# Designing a minibinder against an ApaG domain

The starting design is an 86-residue helical minibinder set against strands and loops of its target, an ApaG domain from unclassified Verrucomicrobiota.

Target sequence: MPQKPQLLPGFTATLDRLVYDPERGAHLEKPHLFIYFITIHNKSDQALTVKGRKWVVREANGEVMILEGEGVVGSFPHLKPGEKFSYNSCHTTHGAAIAEGSYLGLTDLGEAVIAPIHSFELVPE

Starting binder: MRRRERELRRLSREAGQRAFDEAFREAGREFGVKPNFFDDAMQNELVSEFEKSYLLLGDLAAAREEMKQKIVRLFEAFADEEEKLQ

Folding the sequences together gives this model.
């Protein structure tokens, strides 16, 4: 039976900073470059490993991009209670968009858990 | 021509992934960028742009240099933002 991930109170992700850089994105096919900074928090009482993420980026023109992968930027952070993992990366768009996502974790006891991030706007201004 | 197109795309993707890894390593030494700089989505976009450039130009070295310049510009943007976080 496939394992359905559960919310785990204290296992969350936050957008710390979002930067728009149109000059450095101008030569890309999708020219609106956003640099984002995220922290994954384990404020639960369980140790867990971050196993993957899923992001959905919905552009104003109706295009939808689904971004999935194992780990987070090539890493599988193991987070003891009270620990966190910060990372940054970038994403490009054709225009304004809304991003939403979640992180998949596996507790040391084998329970699948999920940490959503609040949706945020990618506004080329 | 479908078989030839699939083979060219496969070879182009393999070359693009290798070019990305090489360019990231070279530029990362210059900027001291942490290994977790790019997520997979951004990496895939850069490789896709490389594939298009390679198929258009027919010149692997030119496509690789173009990709490296794009990566360097992204590192410069990242380095500027890290400086602000002091």
């Amino acid at each position: 039976m496939p394992q359905k991930p559960q919310l785990l109170p204290g296992f969350t992700a936050t957008l710390d900073r979002l930067v728009y850089d149109p000059e450095r994105g101008a030569h890309l096919e999708k020219p609106h470059l956003f640099i984002y900074f995220i922290t994954i928090h384990n404020k639960s009482d369980q140790a867990l490993t971050v196993k993957g993420r899923k992001w959905v980026v919905r552009e104003a023109n109706g295009e939808v991009m689904i971004l999935e992968g194992e780990g987070v930027v090539g890493s599988f952070p193991h987070l003891k209670p009270g620990e966190k993992f910060s990372y940054n990366s970038c994403h490009t768009t054709h225009g304004a968009a809304i991003a939403e996502g979640s992180y998949l974790g596996l507790t040391d006891l084998g329970e699948a858990v999920i940490a959503p991030i609040h949706s945020f706007e990618l506004v080329p201004e | 021509m479908r078989r030839r197109e699939r083979e060219l795309r496969r070879l182009s993707r393999e070359a693009g992934q290798r070019a990305f890894d090489e360019a990231f390593r070279e530029a990362g030494r210059e900027f001291g960028v942490k290994p977790n700089f790019f997520d997979d989505a951004m990496q895939n976009e850069l490789v896709s742009e490389f594939e298009k450039s390679y198929l258009l130009l027919g010149d692997l070295a030119a496509a690789r240099e173009e990709m490296k310049q794009k990566i360097v510009r992204l590192f410069e943007a990242f380095a500027d933002e890290e400086e602000k976080l002091q």

A binder loop hydrogen-bonds through its backbone to target Ser89. Helix 2 reaches from target Cys90 and Thr92 to the loop at Leu28 to Lys30, while helix 3 covers the target's hydrophobic Val19, Leu33, Ile35 and Phe37 and forms salt bridges with its Arg17 and Arg24. Every structure and binding verdict here is computed rather than measured. Each candidate is compared with the running best, initially this design.

1. What's the verdict on changing binder Leu46 to Glu and Leu85 to Ile? Result: unfavourable, with weaker predicted binding. Leu46 originally grazes target Leu28, and Leu85 rests on target Phe37. The candidate has no reliable pose, so a cost from placing charge near a leucine is only a guess.

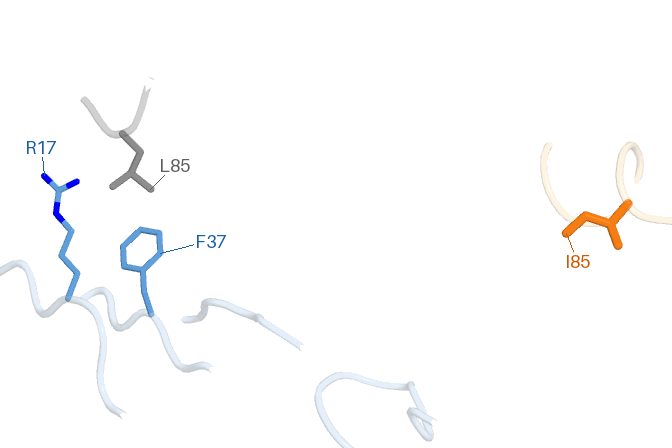
Leu85 to Ile, overlaid on the earlier pose, with the old side chain gray, the new one orange, and target Arg17 and Phe37 blue. Only one of the repeated predictions is pictured each time, with dashes for its possible hydrogen bonds; the description keeps to bonds found in a majority of the models.

2. If Ala41 to Phe and Lys84 to Arg go into the binder, is the complex more or less stable? Result: about equally stable, as modelled. Alanine only brushes target Leu67, whereas phenylalanine lies against target Val57, Met65, Leu67 and His91. Arg84 has less contact than lysine with the like-charged target Arg17. These apparent advantages bring no net benefit, and neither substitution is kept.

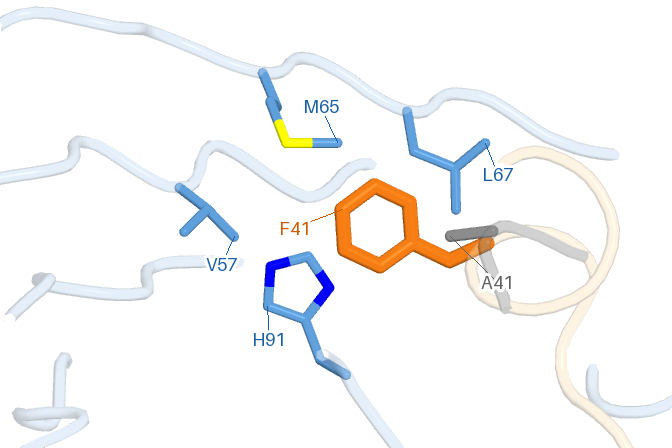
Ala41 to Phe, with target Val57, Met65, Leu67 and His91.

3. Does the candidate with Ala41 to Asn and Leu74 to Glu enhance binding? Result: no, it reduces predicted binding. Its placement is uncertain, but Leu74 normally sits against target Leu33, where a carboxylate would probably be costly to bury.

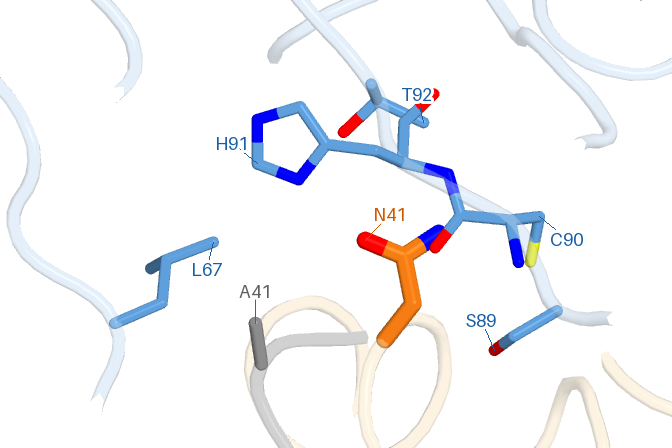
Ala41 to Asn, overlaid on the earlier pose, with target Leu67 and Ser89 through Thr92.

4. Quick check on Ala41 to Arg, Glu49 to Phe and Glu82 to Ala: gain, loss or wash? Result: a predicted loss. Ala41 and Glu82 hardly touch the target, but Glu49 hydrogen-bonds to the backbone of target Glu29. A phenyl ring cannot do that, which offers a possible cause, though no dependable pose emerges.

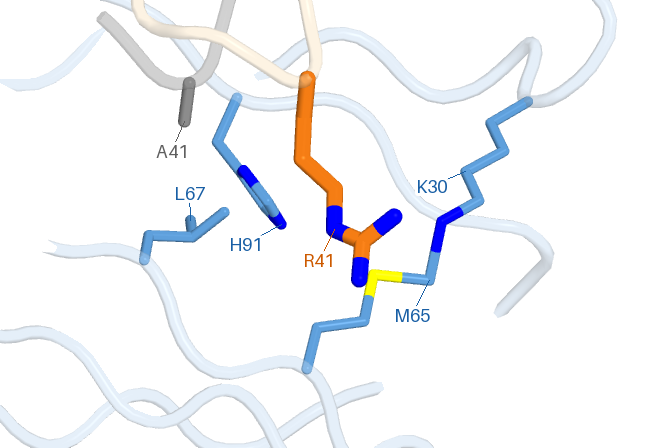
Ala41 to Arg, with target Lys30, Met65, Leu67 and His91.

5. What's the verdict on Met42 to Leu and Asp80 to Tyr? Result: unfavourable, as computed binding weakens. The new contacts are unclear. Branched leucine may fit target Cys90 and Thr92 less well than flexible methionine, and tyrosine lacks the charge for Asp80's salt bridge to target Arg24.

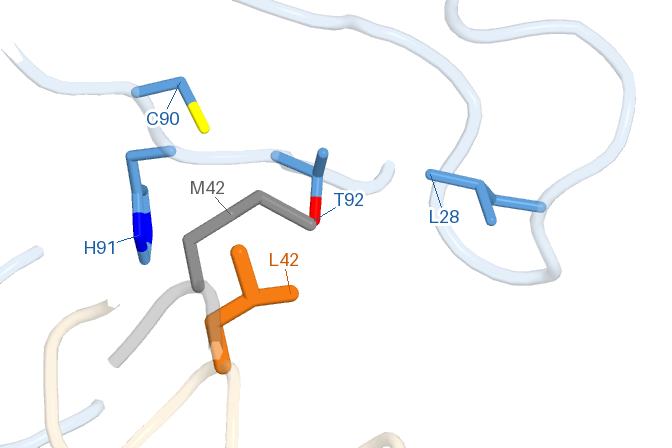
Met42 to Leu, with target Leu28, Cys90, His91 and Thr92.

6. With Glu76 to Ser, Ala77 to Leu and Glu81 to Trp, is the complex more or less stable? Result: less stable in the prediction. Ala77 sits against target Arg24, which Glu76 grazes, and Glu81 pairs with target Arg17. Added bulk and lost negative charge could both hurt, but there is no trustworthy pose to check.

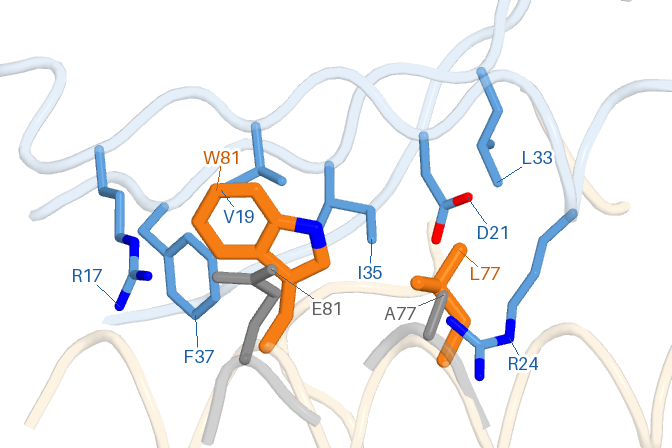
Glu81 to Trp and Ala77 to Leu, overlaid on the earlier pose, with target residues including Arg17, Val19 and Arg24.

7. Does combining Phe38 to Ala with Glu81 to Asp enhance binding? Result: no, expected binding falls. The candidate cannot be placed with confidence. Alanine removes the ring that meets target Cys90, while aspartate may be too short to both pair with target Arg17 and cover target Val19 and Phe37.

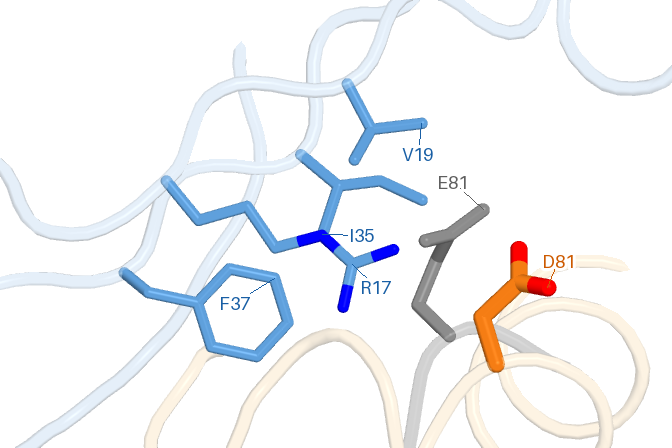
Glu81 to Asp, overlaid on the earlier pose, with target Arg17, Val19, Ile35 and Phe37.

8. Glu45 to Asp with Glu49 to Arg: gain, loss or wash? Result: a computed loss. Glu45 pairs with target Lys30, and Glu49 lies near the like-charged target Glu29. Charge reversal looks attractive, but may sacrifice Glu49's hydrogen bond to the target backbone. With the pose unresolved, the shorter Asp45 is also a suspect.

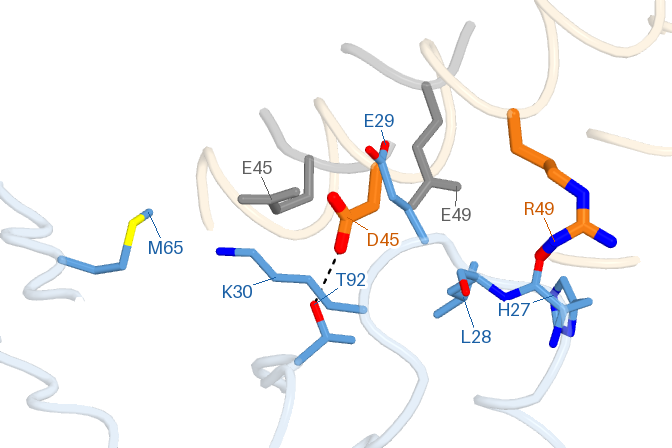
Glu49 to Arg and Glu45 to Asp, with target His27 through Lys30, Met65 and Thr92.

9. What's the verdict on binder Phe37 to Val and Glu45 to Gln? Result: favourable, as predicted binding improves. Val37 keeps the backbone hydrogen bond to target Ser89, which needs no aromatic ring. Gln45 stays against target Lys30 but trades the salt bridge for a hydrogen bond to target Thr92, perhaps a useful exchange because an amide sheds water more easily. Both substitutions enter the running best.

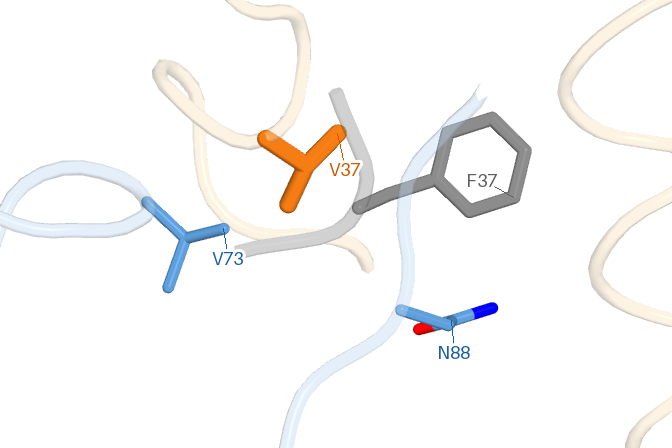
Binder Phe37 to Val, with target Val73 and Asn88.

10. If Asn36 to Ser, Glu49 to Asp and Glu76 to Lys go in, is the complex more or less stable? Result: far less stable, as modelled. In the running best, Asn36 touches target Gly74 and Glu76 touches target Arg24. No clear pose remains, but Lys76 could repel that arginine, and Asp49 may fall short of the target Glu29 backbone.

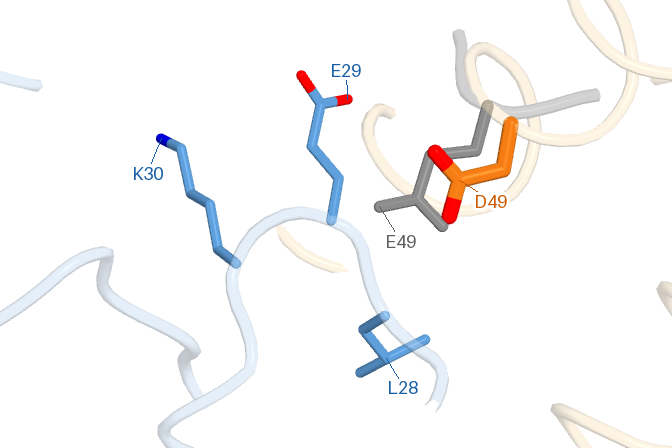
Glu49 to Asp, with target Leu28, Glu29 and Lys30.

11. Does the candidate with Phe78 to Ile and Glu82 to Ile enhance binding? Result: yes, it enhances predicted binding. Ile78 leaves target Ser89 but retains target Ile35 and Cys90. Where Glu82 only skims target Asn88, Ile82 meets target Phe37, and binder Glu81 now reaches target Ile35. Better coverage of this hydrophobic patch is a plausible cause, and both substitutions are kept.

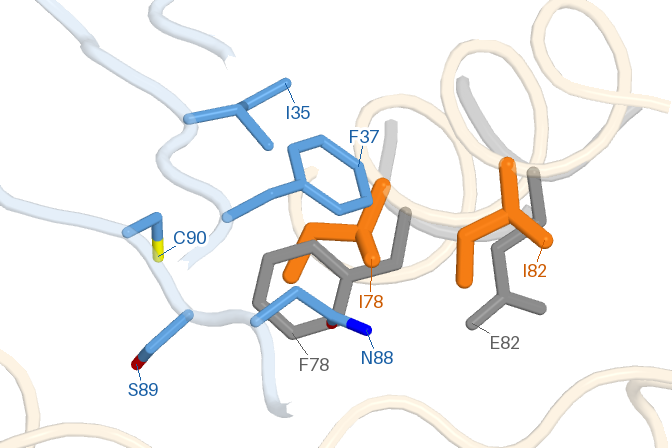
Phe78 to Ile and Glu82 to Ile, with target Ile35, Phe37 and Asn88 through Cys90.

12. Quick check on Arg2 to Ser and Val72 to Ala: gain, loss or wash? Result: a predicted gain. Neither position steadily contacts the target, before or after. Binder Glu76 gains a salt bridge to target Arg24, but the contacts do not explain how these substitutions help. Both carry forward.

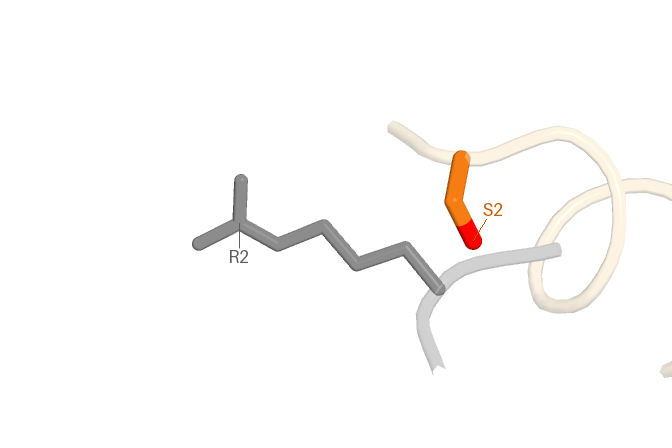
Arg2 to Ser, with no target residue near enough to draw.

13. What's the verdict on Phe24 to Thr, Asn36 to Ser and Leu55 to Ile? Result: favourable, with stronger computed binding. Positions 24 and 55 stay off the interface. Asn36 leans on target Val73, whereas Ser36 hydrogen-bonds to its backbone, possibly seating the binder loop better. Binder Val37 and Met42 gain packing against target Ser89 and His91 respectively, although Glu76's bridge disappears. All three are kept, suggesting that Ser36's companions drive the loss in candidate 10.

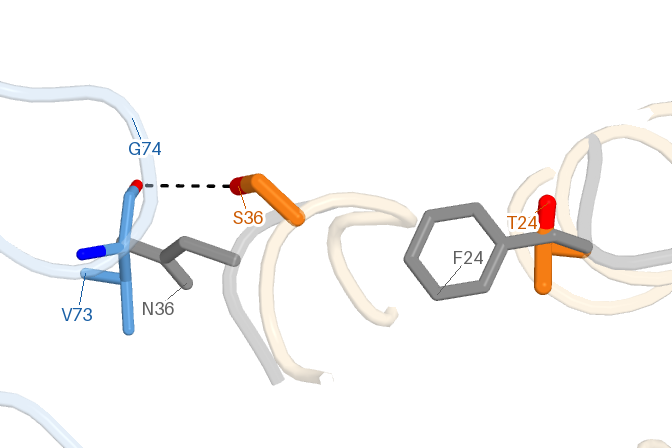
Asn36 to Ser and Phe24 to Thr, with the old binder overlaid on the new pose beside target Val73 and Gly74.

14. With Asp39 to Glu, Leu74 to Thr and Ile78 to Gln, is the complex more or less stable? Result: far less stable in the prediction. Position 39 swaps contact with target Leu67 for a salt bridge to target Arg53. Thr74 keeps target Leu33 but loses Leu28, and Gln78 trades target Cys90 for a hydrogen bond to Asn88. The new polar bonds apparently cannot repay the lost hydrophobic packing.

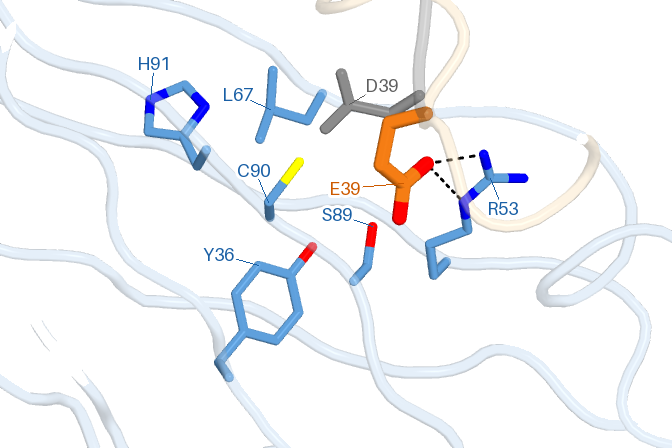
Asp39 to Glu, with target Tyr36, Arg53, Leu67 and Ser89 through His91.

15. Does combining Phe38 to His, Asp39 to Asn and Ile82 to Val enhance binding? Result: no, it greatly reduces predicted binding. His38 leaves target Cys90 for Arg53 and Val73, Asn39 bonds to the target Cys90 backbone, and Val82 keeps target Phe37 but loses Asn88. Binder Val37 also loses its backbone bond to target Ser89, so the rearranged loop may have surrendered an anchor.

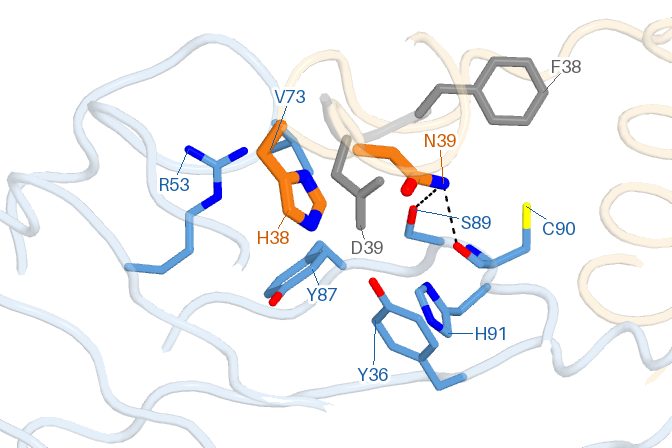
Asp39 to Asn and Phe38 to His, with target residues including Arg53, Val73, Ser89 and Cys90.

16. Gln45 to Ala, Glu81 to Met and Ile82 to Gln: gain, loss or wash? Result: a modelled loss. Ala45 gives up target Lys30 and Thr92. Met81 preserves the hydrophobic contacts but cannot form the salt bridge to target Arg17, and Gln82 leaves target Phe37 while hydrogen-bonding to target Asn88. Any of these could contribute.

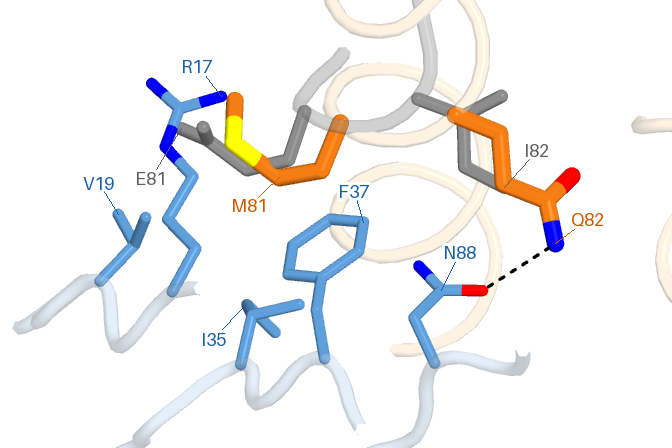
Glu81 to Met and Ile82 to Gln, with target Arg17, Val19, Ile35, Phe37 and Asn88.

17. What's the verdict on Glu49 to Ser and Lys52 to Tyr? Result: unfavourable, with weaker expected binding. Neither new residue holds the target steadily. Losing Glu49's grip on target Leu28 and Glu29, along with Lys52's salt bridge to Glu29, seems to outweigh any relief from like-charge repulsion.

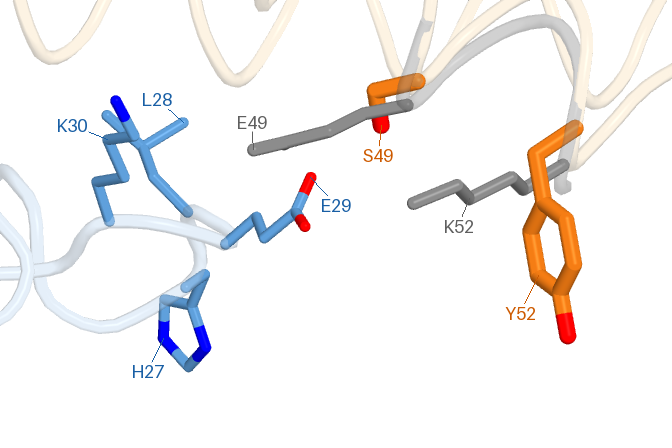
Glu49 to Ser and Lys52 to Tyr, with target His27 through Lys30.

18. If Arg25 to Gln, Phe38 to Leu and Leu85 to Ala go in, is the complex more or less stable? Result: more stable, as predicted. Position 25 has no steady target contact, Leu38 loosens contact with target Cys90, and Ala85 largely withdraws from target Arg17 and Phe37. The contacts do not explain the improvement, but all three substitutions are kept.

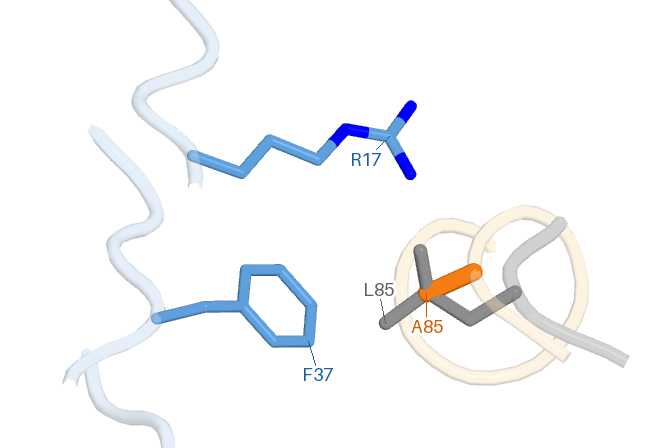
Leu85 to Ala, with target Arg17 and Phe37.

Candidate 18 is the overall best, incorporating the substitutions of candidates 9, 11, 12 and 13. Its interface is confidently modelled, and it is predicted to bind far better than the starting design.

Final binder: MSRRERELRRLSREAGQRAFDEATQEAGREFGVKPSVLDDAMQNQLVSEFEKSYILLGDLAAAREEMKQKIARLFEAIADEIEKAQ

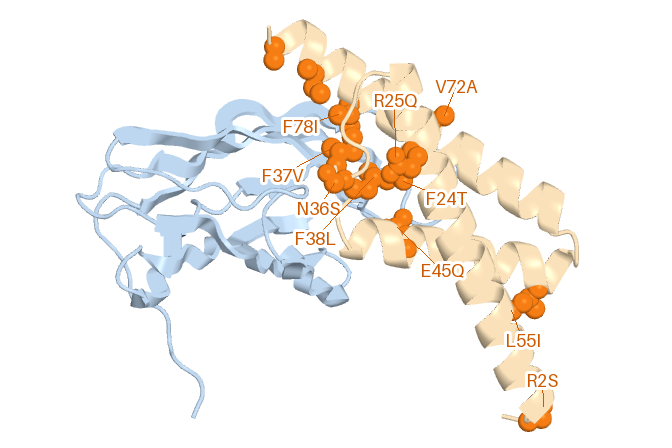
The final complex, with the target pale blue, the binder pale orange and side chains that differ from the start as orange spheres.

What does this target want from a binder? Because substitutions always come in groups here, individual preferences are inferences. On helix 3, the predictions favour hydrophobic Leu74, Ile78 and Ile82 over target Leu33, Ile35 and Phe37, with acidic Asp80 and Glu81 facing target Arg24 and Arg17. Position 81 seems to need both length and charge.

On helix 2, they favour Met42 against target His91 and Thr92, neutral Gln45 bonding to that threonine, and Glu49 with Lys52 holding target Glu29. In the binder loop, they favour small, polar Ser36 beside target Val73 and an intact backbone bond from Val37 to target Ser89, while Asp39 ends up paired with target Arg53.

The predictions argue against polar residues at binder positions 74 and 78, replacing Glu49 or Glu81 even with aspartate, and pulling the loop off target Ser89. Extra contacts alone do not ensure better predicted binding.